The target is a BrnT family toxin from Cytophagales.

Target sequence: MAEFQWDSANIKHVIQDYPERANTTEEVESLFDDPKFNPLPDRVDSRGEQQYSGVGRSNQNRLLFVAFSVRNGQIRPISCRPAGRKARDSYAQDQEKTD

Starting nanobody, numbered sequentially rather than by an antibody scheme: QVQLVESGGGLVQPGGSLRLSCVDSRSSLRVIRANWYRQAPGKERELVAALIGRNLAIYADSVKGRFTISRDNAKNTVYLQMRDLKPEDTAVYYCNLLLEGSRRYTPWGQGTQVTVSS

In silico complex, binder last:
């Protein structure tokens, strides 16, 4: 069973609609391997689906913001973009430690 | 040599509780992600719970509110606390871990059997 859910709809929105962002599915997925990645609930959409967001460092050493949902136990990315200055500053201050 | 060990299963009555454990005996590395899966006879292995990043736990709809995934970094152990168990929770439970610095999840262990029967 695949850990991530990609179909034509979210590939279009996450990758194809924003070519300037140079996103790939591989890089988006790599954010979830960052030990400092700390996603939080963001919003519940009009269909009742819980959305999450967080900032992570990718396998290309970019600091990216990702929004996603979880469906059938799979992570479904919704959007991914370069982190803004506030998020970059917050990420740099966060400590890499086990709780 | 990587050896993941699941334990804590057993026979329990409906409504009962069990706590499953998952440990990698080889490593002191921090657990980045962890998954619990289950597989009933004749069915595909399905995700039950996952730890993603530092603070996010996600669950299959069928276990939400009854199961809790957690980790104890001092023991390098991941747990699945199961409460209000039902006959449909009967399965072999497996875990795998993504450790800091690794590019692959740990190989499957033998799993631990959970049987919920009146």
């Amino acid at each position: 069973m695949a850990e991530f859910q990609w179909d034509s709809a979210n590939i279009k929105h996450v990758i194809q609609d924003y070519p300037e962002r140079a996103n790939t599915t591989e890089e988006v997925e790599s954010l979830f391997d960052d030990p400092k990645f700390n996603p939080l609930p963001d919003r519940v959409d009009s269909r009742g689906e819980q959305q999450y967001s967080g900032v992570g460092r990718s396998n290309q050493n970019r600091l990216l913001f990702v929004a996603f949902s979880v469906r059938n136990g799979q992570i479904r990315p919704i959007s991914c973009r370069p982190a803004g200055r506030k998020a970059r500053d917050s990420y740099a201050q966060d400590q890499e430690k086990t709780d | 040599q990587v050896q993941l060990v699941e334990s804590g299963g057993g026979l329990v009555q409906p409504g009962g509780s069990l706590r499953l454990s998952c440990v990698d005996s080889r490593s002191s590395l921090r657990v980045i992600r962890a998954n619990w899966y289950r597989q009933a006879p004749g069915k595909e292995r399905e995700l039950v719970a996952a730890l993603i990043g530092r603070n996010l736990a996600i669950y299959a709809d069928s276990v939400k509110g009854r199961f809790t995934i957690s980790r104890d970094n001092a023991k390098n152990t991941v747990y699945l606390q199961m409460r209000d168990l039902k006959p449909e929770d009967t399965a072999v439970y497996y875990c795998n871990l993504l450790l800091e610095g690794s590019r692959r999840y740990t190989p499957w262990g033998q799993g631990t059997q959970v049987t919920v029967s009146s």

All structures, and the effect of each replacement on binding, are computational predictions rather than measurements.

## Round 1: position 33

Binder arginine 33, in CDR1, is changed to leucine. The arginine forms salt bridges with target Glu3 and Asp33 and rests against Phe32. The replacement is predicted to weaken binding greatly and is discarded. No reliable binding arrangement emerges, plausibly because leucine cannot supply the charge or hydrogen bonds that suit this acidic patch.

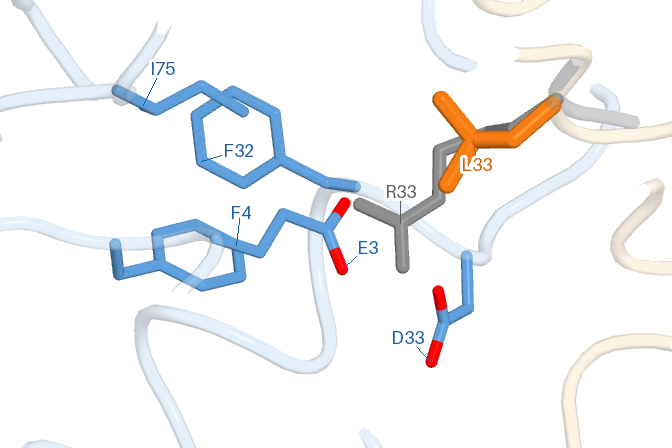
Arginine 33 (gray) to leucine (orange), overlaid on the parent pose, with target Glu3, Phe32 and Asp33 in blue. The close-ups each come from a single predicted structure, whose polar contacts are dashed; the text counts only contacts that most of the models share.

## Round 2: positions 56 and 100

The binder replacements are leucine 56 to lysine and glutamate 100 to methionine. Leu56 nestles against target Pro39, Tyr52 and Phe68, while Glu100 lies near the similarly charged target Glu96. Predicted binding weakens sharply, so the parent sequence stays. The variant cannot be placed with confidence. A charge in Leu56's hydrophobic site is a likely cause, although the replacements are not separated here.

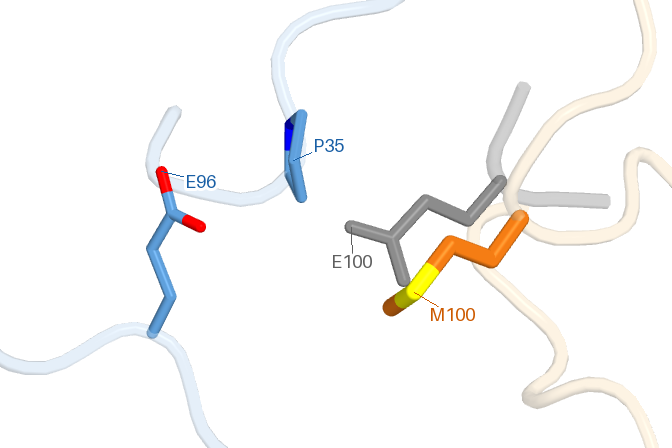
Glutamate 100 to methionine, overlaid on the parent pose, with target Pro35 and Glu96.

## Round 3: positions 30 and 101

This round changes binder arginine 30 to tyrosine and glycine 101 to alanine. Arg30 touches target Glu96 and Lys97, hydrogen bonding to the latter's backbone; Gly101, in CDR3, has no consistent contact. The pair is predicted to strengthen binding and is carried forward.

Neither new residue steadily touches the target. Elsewhere, binder Tyr59 gains a backbone hydrogen bond with target Gly73, binder Asp61 engages target Asn72, and binder Glu100 no longer sits near target Glu96. The benefit may therefore be indirect, and cannot be assigned to either replacement.

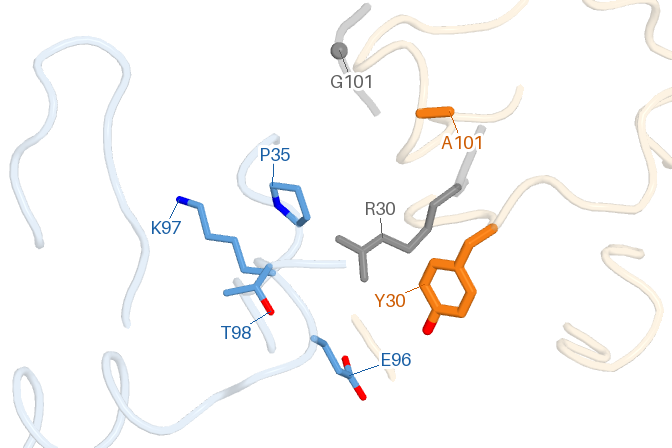
Arginine 30 to tyrosine and glycine 101 to alanine, with target Pro35, Glu96 and Lys97.

## Round 4: positions 53 and 105

Binder glycine 53 is changed to leucine and tyrosine 105 to asparagine. Gly53, in CDR2, grazes target Phe37, Asn38 and Pro39, and Tyr105, in CDR3, lies against target Met1. Together they are predicted to weaken binding severely, and neither is kept. The complex is poorly defined, perhaps because leucine crowds the spot where CDR2 approaches the target.

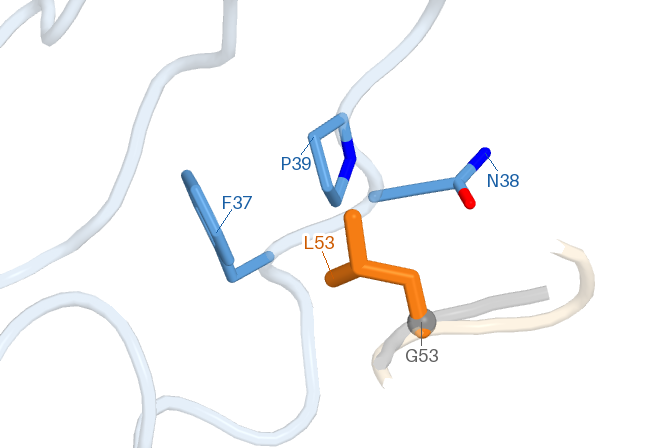
Glycine 53 to leucine, overlaid on the parent pose, with target Phe37, Asn38 and Pro39.

## Round 5: positions 53 and 59

Binder glycine 53, beside target residues 37 to 39, is changed to aspartate, and tyrosine 59 to asparagine. Tyr59 shares a backbone hydrogen bond with target Gly73. Much weaker binding is predicted, and the parent sequence stands. No dependable placement results. Asparagine could in principle keep the backbone bond, which casts suspicion on Asp53, but either replacement may contribute.

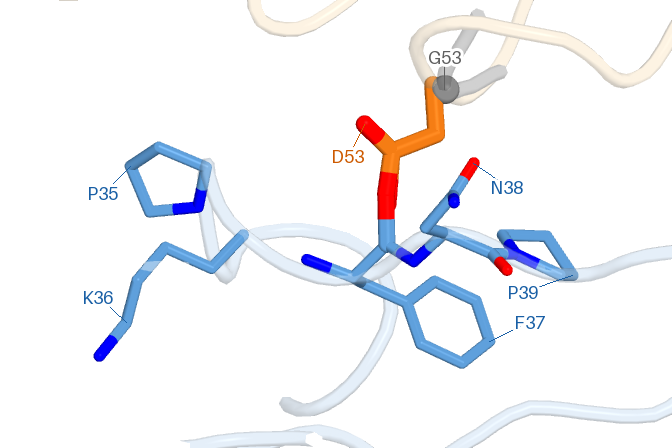
Glycine 53 to aspartate, with target Phe37, Asn38 and Pro39.

## Round 6: positions 33 and 59

Here binder arginine 33 is changed to glycine and tyrosine 59 to isoleucine. Arg33 touches target Ala2, hydrogen bonds to the Phe32 backbone and pairs with Asp33; Tyr59 bonds to target Gly73. The pair is predicted to weaken binding greatly and is dropped. Neither new residue holds a contact, and binder Asp61 loses its hydrogen bond to target Asn72, though binder Ile58 reaches target Ile75. Losing the arginine probably matters, as in round 1.

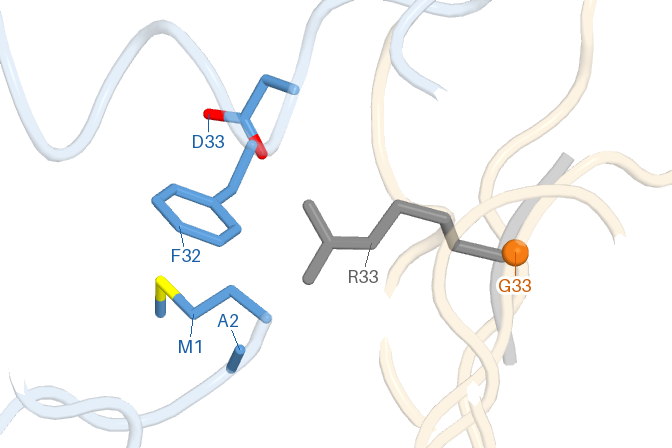
Arginine 33 to glycine, with target Ala2, Phe32 and Asp33.

## Round 7: position 53

Binder glycine 53, which skims target Phe37, Asn38 and Pro39, is changed to asparagine. This is predicted to weaken binding, so glycine stays. Asn53 hydrogen bonds to the target Phe37 backbone, and binder Asn55 to target Asn38. However, binder Ile52 loses contact with target Phe37 and Pro39, and binder Tyr37 loses its hydrogen bond to target Met1. A side chain here seems to cost more in neighbouring contacts than it adds.

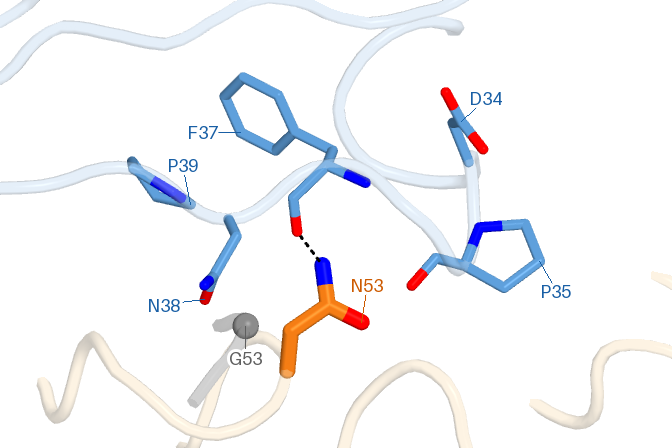
Glycine 53 to asparagine, with target Phe37, Asn38 and Pro39.

## Round 8: positions 96 and 100

In the binder's CDR3, asparagine 96 is changed to serine and glutamate 100 to methionine. They only brush target Met1 and Asp99, respectively. Predicted binding is essentially unchanged, and the parent sequence is retained. Ser96 has no stable contact, while Met100 leans on target Pro35. Tolerance of methionine here suggests that Lys56 is the main liability in round 2.

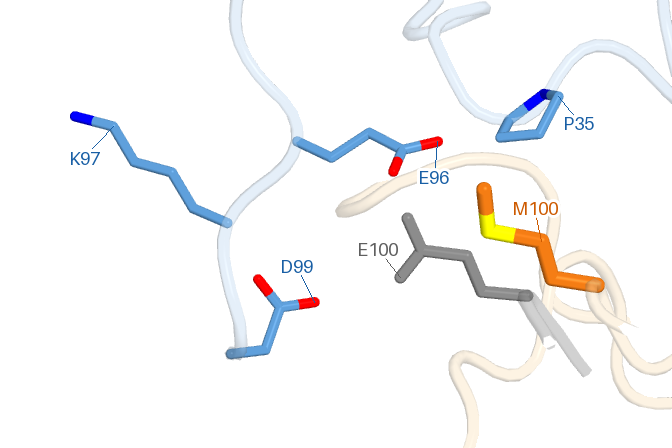
Glutamate 100 to methionine, with target Pro35, Glu96 and Asp99.

## Round 9: positions 53 and 58

The binder replacements are glycine 53 to threonine and isoleucine 58 to leucine. Gly53 borders target residues 37 to 39, and Ile58 sits against target Val70 and Gly73. Binding is predicted to weaken markedly, and both are discarded. The binder's placement becomes uncertain. Crowding at position 53 would fit the earlier rounds, leaving the effect of Leu58 unresolved.

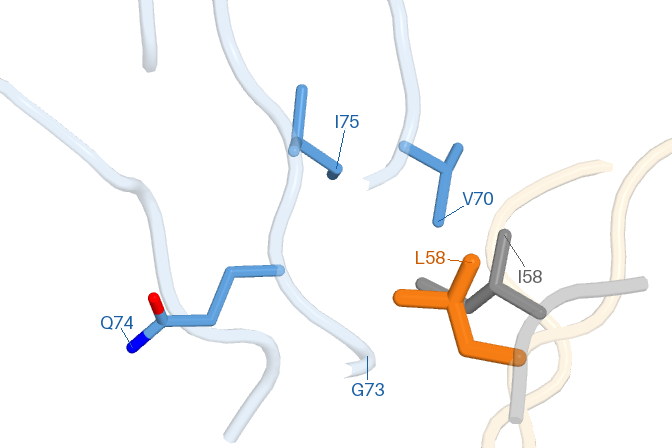
Isoleucine 58 to leucine, with target Val70, Gly73 and Ile75.

## Round 10: position 35

Binder asparagine 35, a CDR1 residue in glancing contact with target Met1, is changed to tyrosine. Weaker binding is predicted, and asparagine remains. Tyr35 lies against target Glu3 and hydrogen bonds to it, but binder Ile52 parts from target Phe37. The bulky ring may shift CDR2 away from its partners.

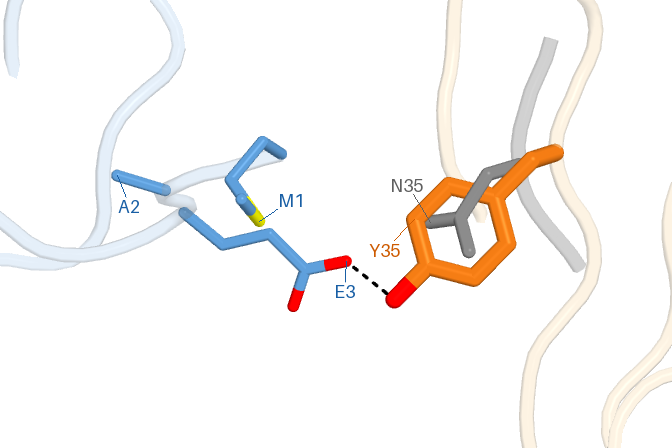
Asparagine 35 to tyrosine, with target Met1, Ala2 and Glu3.

## Round 11: positions 30 and 52

This round changes binder tyrosine 30 to histidine and isoleucine 52 to valine. Tyr30 has no regular partner, whereas Ile52 touches target Phe37, Pro39 and Ile75. The prediction shows little change in binding, and neither is adopted. His30 meets target Asp99, Val52 keeps only Phe37, and binder Ile58 picks up target Ile75, possibly compensating for the smaller side chain.

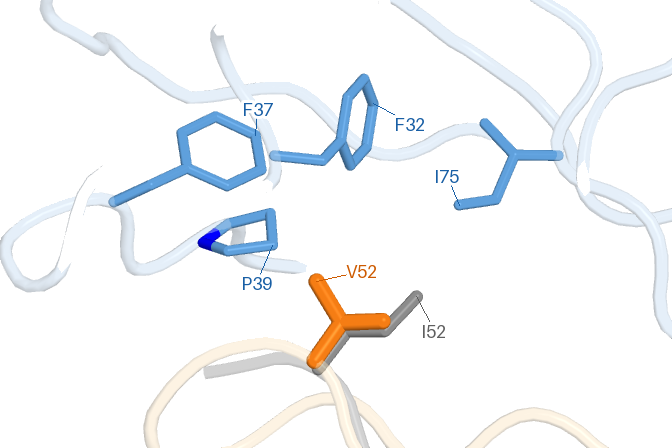
Isoleucine 52 to valine, with target Phe37, Pro39 and Ile75.

## Round 12: position 98

Binder leucine 98, a CDR3 residue resting against target Asp33, is changed to lysine. The replacement is predicted to strengthen binding and enters the parent sequence. Lys98 forms a salt bridge with Asp33, and the binder shifts. Binder Ile32, Arg33 and Arg54 gain contacts with target Asp33, Glu3 and Lys36, respectively, while binder Ile52 leaves target Phe37 and Pro39. A positive charge likely suits this acidic patch better than leucine, though the repositioning may also contribute.

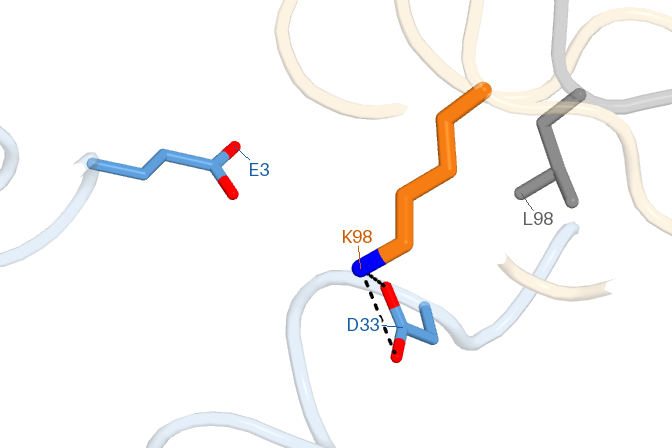
Leucine 98 to lysine, with target Glu3 and Asp33.

## Round 13: positions 30 and 33

Binder tyrosine 30 is changed to isoleucine and arginine 33 to tyrosine. Tyr30 grazes target Pro35; Arg33 pairs with target Glu3 and Asp33 and touches Phe32. Predicted binding weakens, and the pair is set aside. Ile30 still grazes Pro35, while Tyr33 contacts target Ala2, Phe32 and Ile75 and hydrogen bonds to the Phe32 backbone. These contacts apparently do not make up for the salt bridges, although Ile30 may play a part.

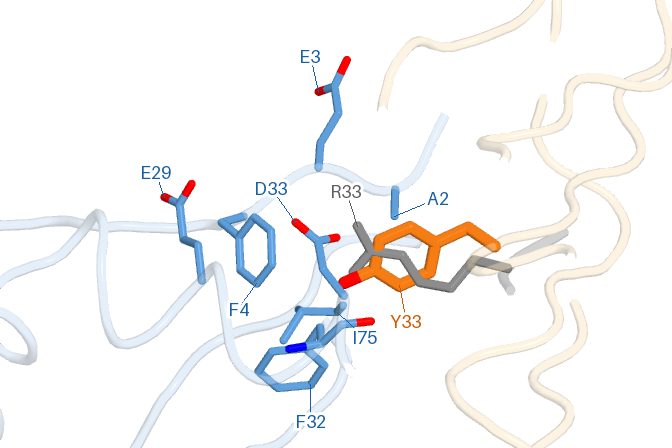
Arginine 33 to tyrosine, with target Ala2, Glu3, Phe32, Asp33 and Ile75.

## Round 14: position 55

Binder asparagine 55, in CDR2, hydrogen bonds to target Asn38 and is changed to leucine. Binding is predicted to stay about the same, so the parent sequence is kept. Leu55 rests on Asn38, and binder Arg33 gains a hydrogen bond to the target Phe32 backbone. The bond from position 55 appears dispensable.

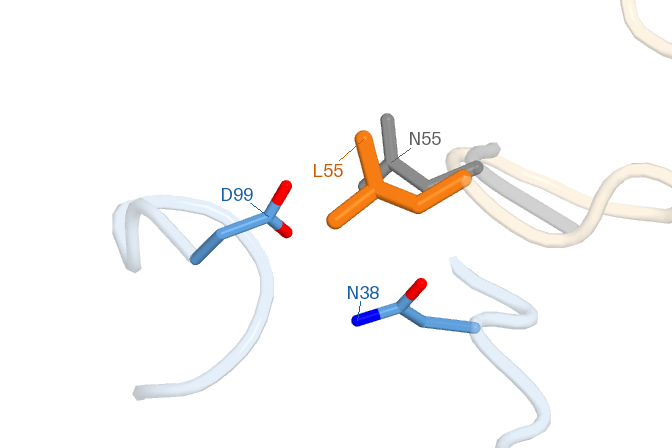
Asparagine 55 to leucine, with target Asn38 and Asp99.

## Round 15: positions 52 and 54

The binder replacements are isoleucine 52 to leucine and arginine 54 to glycine. Ile52 touches target Phe32 and Ile75; Arg54 runs along target Pro35 to Asn38, sharing a backbone hydrogen bond with Phe37. A large weakening of binding is predicted, and neither is retained. Leu52 keeps only Ile75, Gly54 scarcely reaches the target, and binder Asn55 loses its bond to target Asn38. Removing arginine's long side chain plausibly loosens CDR2, but its share is not isolated.

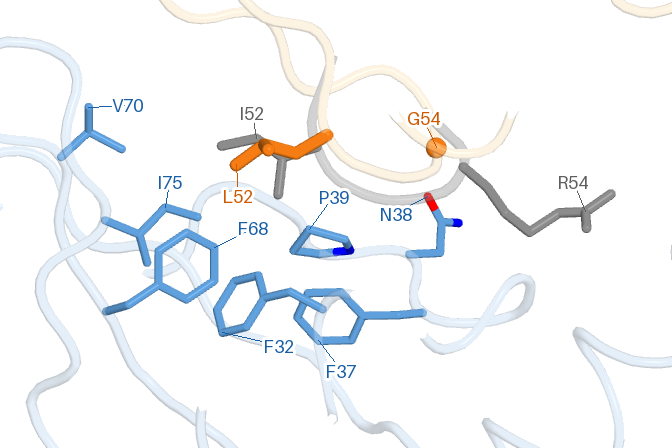
Arginine 54 to glycine and isoleucine 52 to leucine, with target Phe32, Phe37, Asn38 and Ile75.

## Round 16: positions 57 and 105

Binder alanine 57 is changed to threonine and tyrosine 105 to asparagine. Ala57, in CDR2, has no lasting contact, while Tyr105 now touches and hydrogen bonds to target Glu3. The pair is predicted to strengthen binding, and both are kept.

Neither new residue consistently meets the target. Binder Arg33 gains a hydrogen bond to the target Phe32 backbone, binder Ile52 trades target Phe32 for Phe68, and binder Lys98 loses its salt bridge. These contacts do not clearly explain the gain. Tolerance of Asn105 here does point to Leu53 as the likelier problem in round 4.

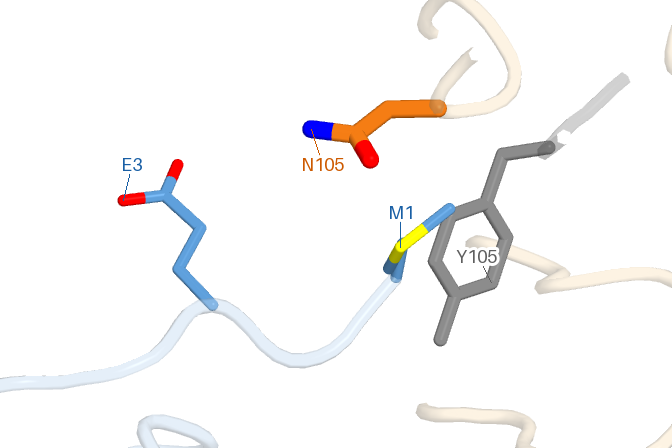
Tyrosine 105 to asparagine, with target Met1 and Glu3.

## Resulting design and target preferences

The best design comes from round 16 and carries Tyr30, Thr57, Lys98, Ala101 and Asn105. It is predicted to bind far more strongly than the starting nanobody, with a confidently modelled interface.

Final sequence: QVQLVESGGGLVQPGGSLRLSCVDSRSSLYVIRANWYRQAPGKERELVAALIGRNLTIYADSVKGRFTISRDNAKNTVYLQMRDLKPEDTAVYYCNLKLEASRRNTPWGQGTQVTVSS

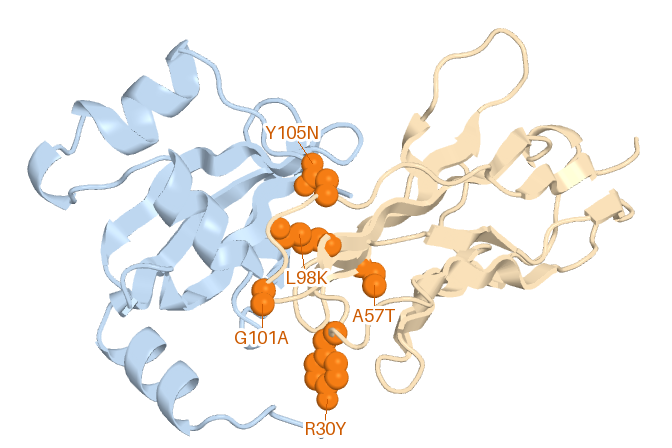
The final complex, with the target pale blue, the binder pale orange and side chains differing from the start as orange spheres.

The predictions favor arginine at binder position 33, against target Phe32 and Asp33; every variant lacking it fares worse. Lysine is preferred to leucine at nearby position 98, although its salt bridge does not persist.

CDR2 carries much of the remaining interface. The favored designs keep hydrophobic Ile52, Leu56 and Ile58 against the target surface formed by Pro39, Tyr52, Phe68, Val70 and Ile75, with the long Arg54 along target Pro35 to Asn38. Binder Asn35 and framework Leu47 add contacts at target Asn72 and Gly73, while binder positions 30, 55 and 100 appear more permissive.

The predictions argue against replacing binder Gly53 or placing a bulky ring at position 35 and, less certainly, against a charge at 56 or glycine at 54. An added hydrogen bond is not favored for its own sake, particularly when it comes with crowding or the loss of a salt bridge.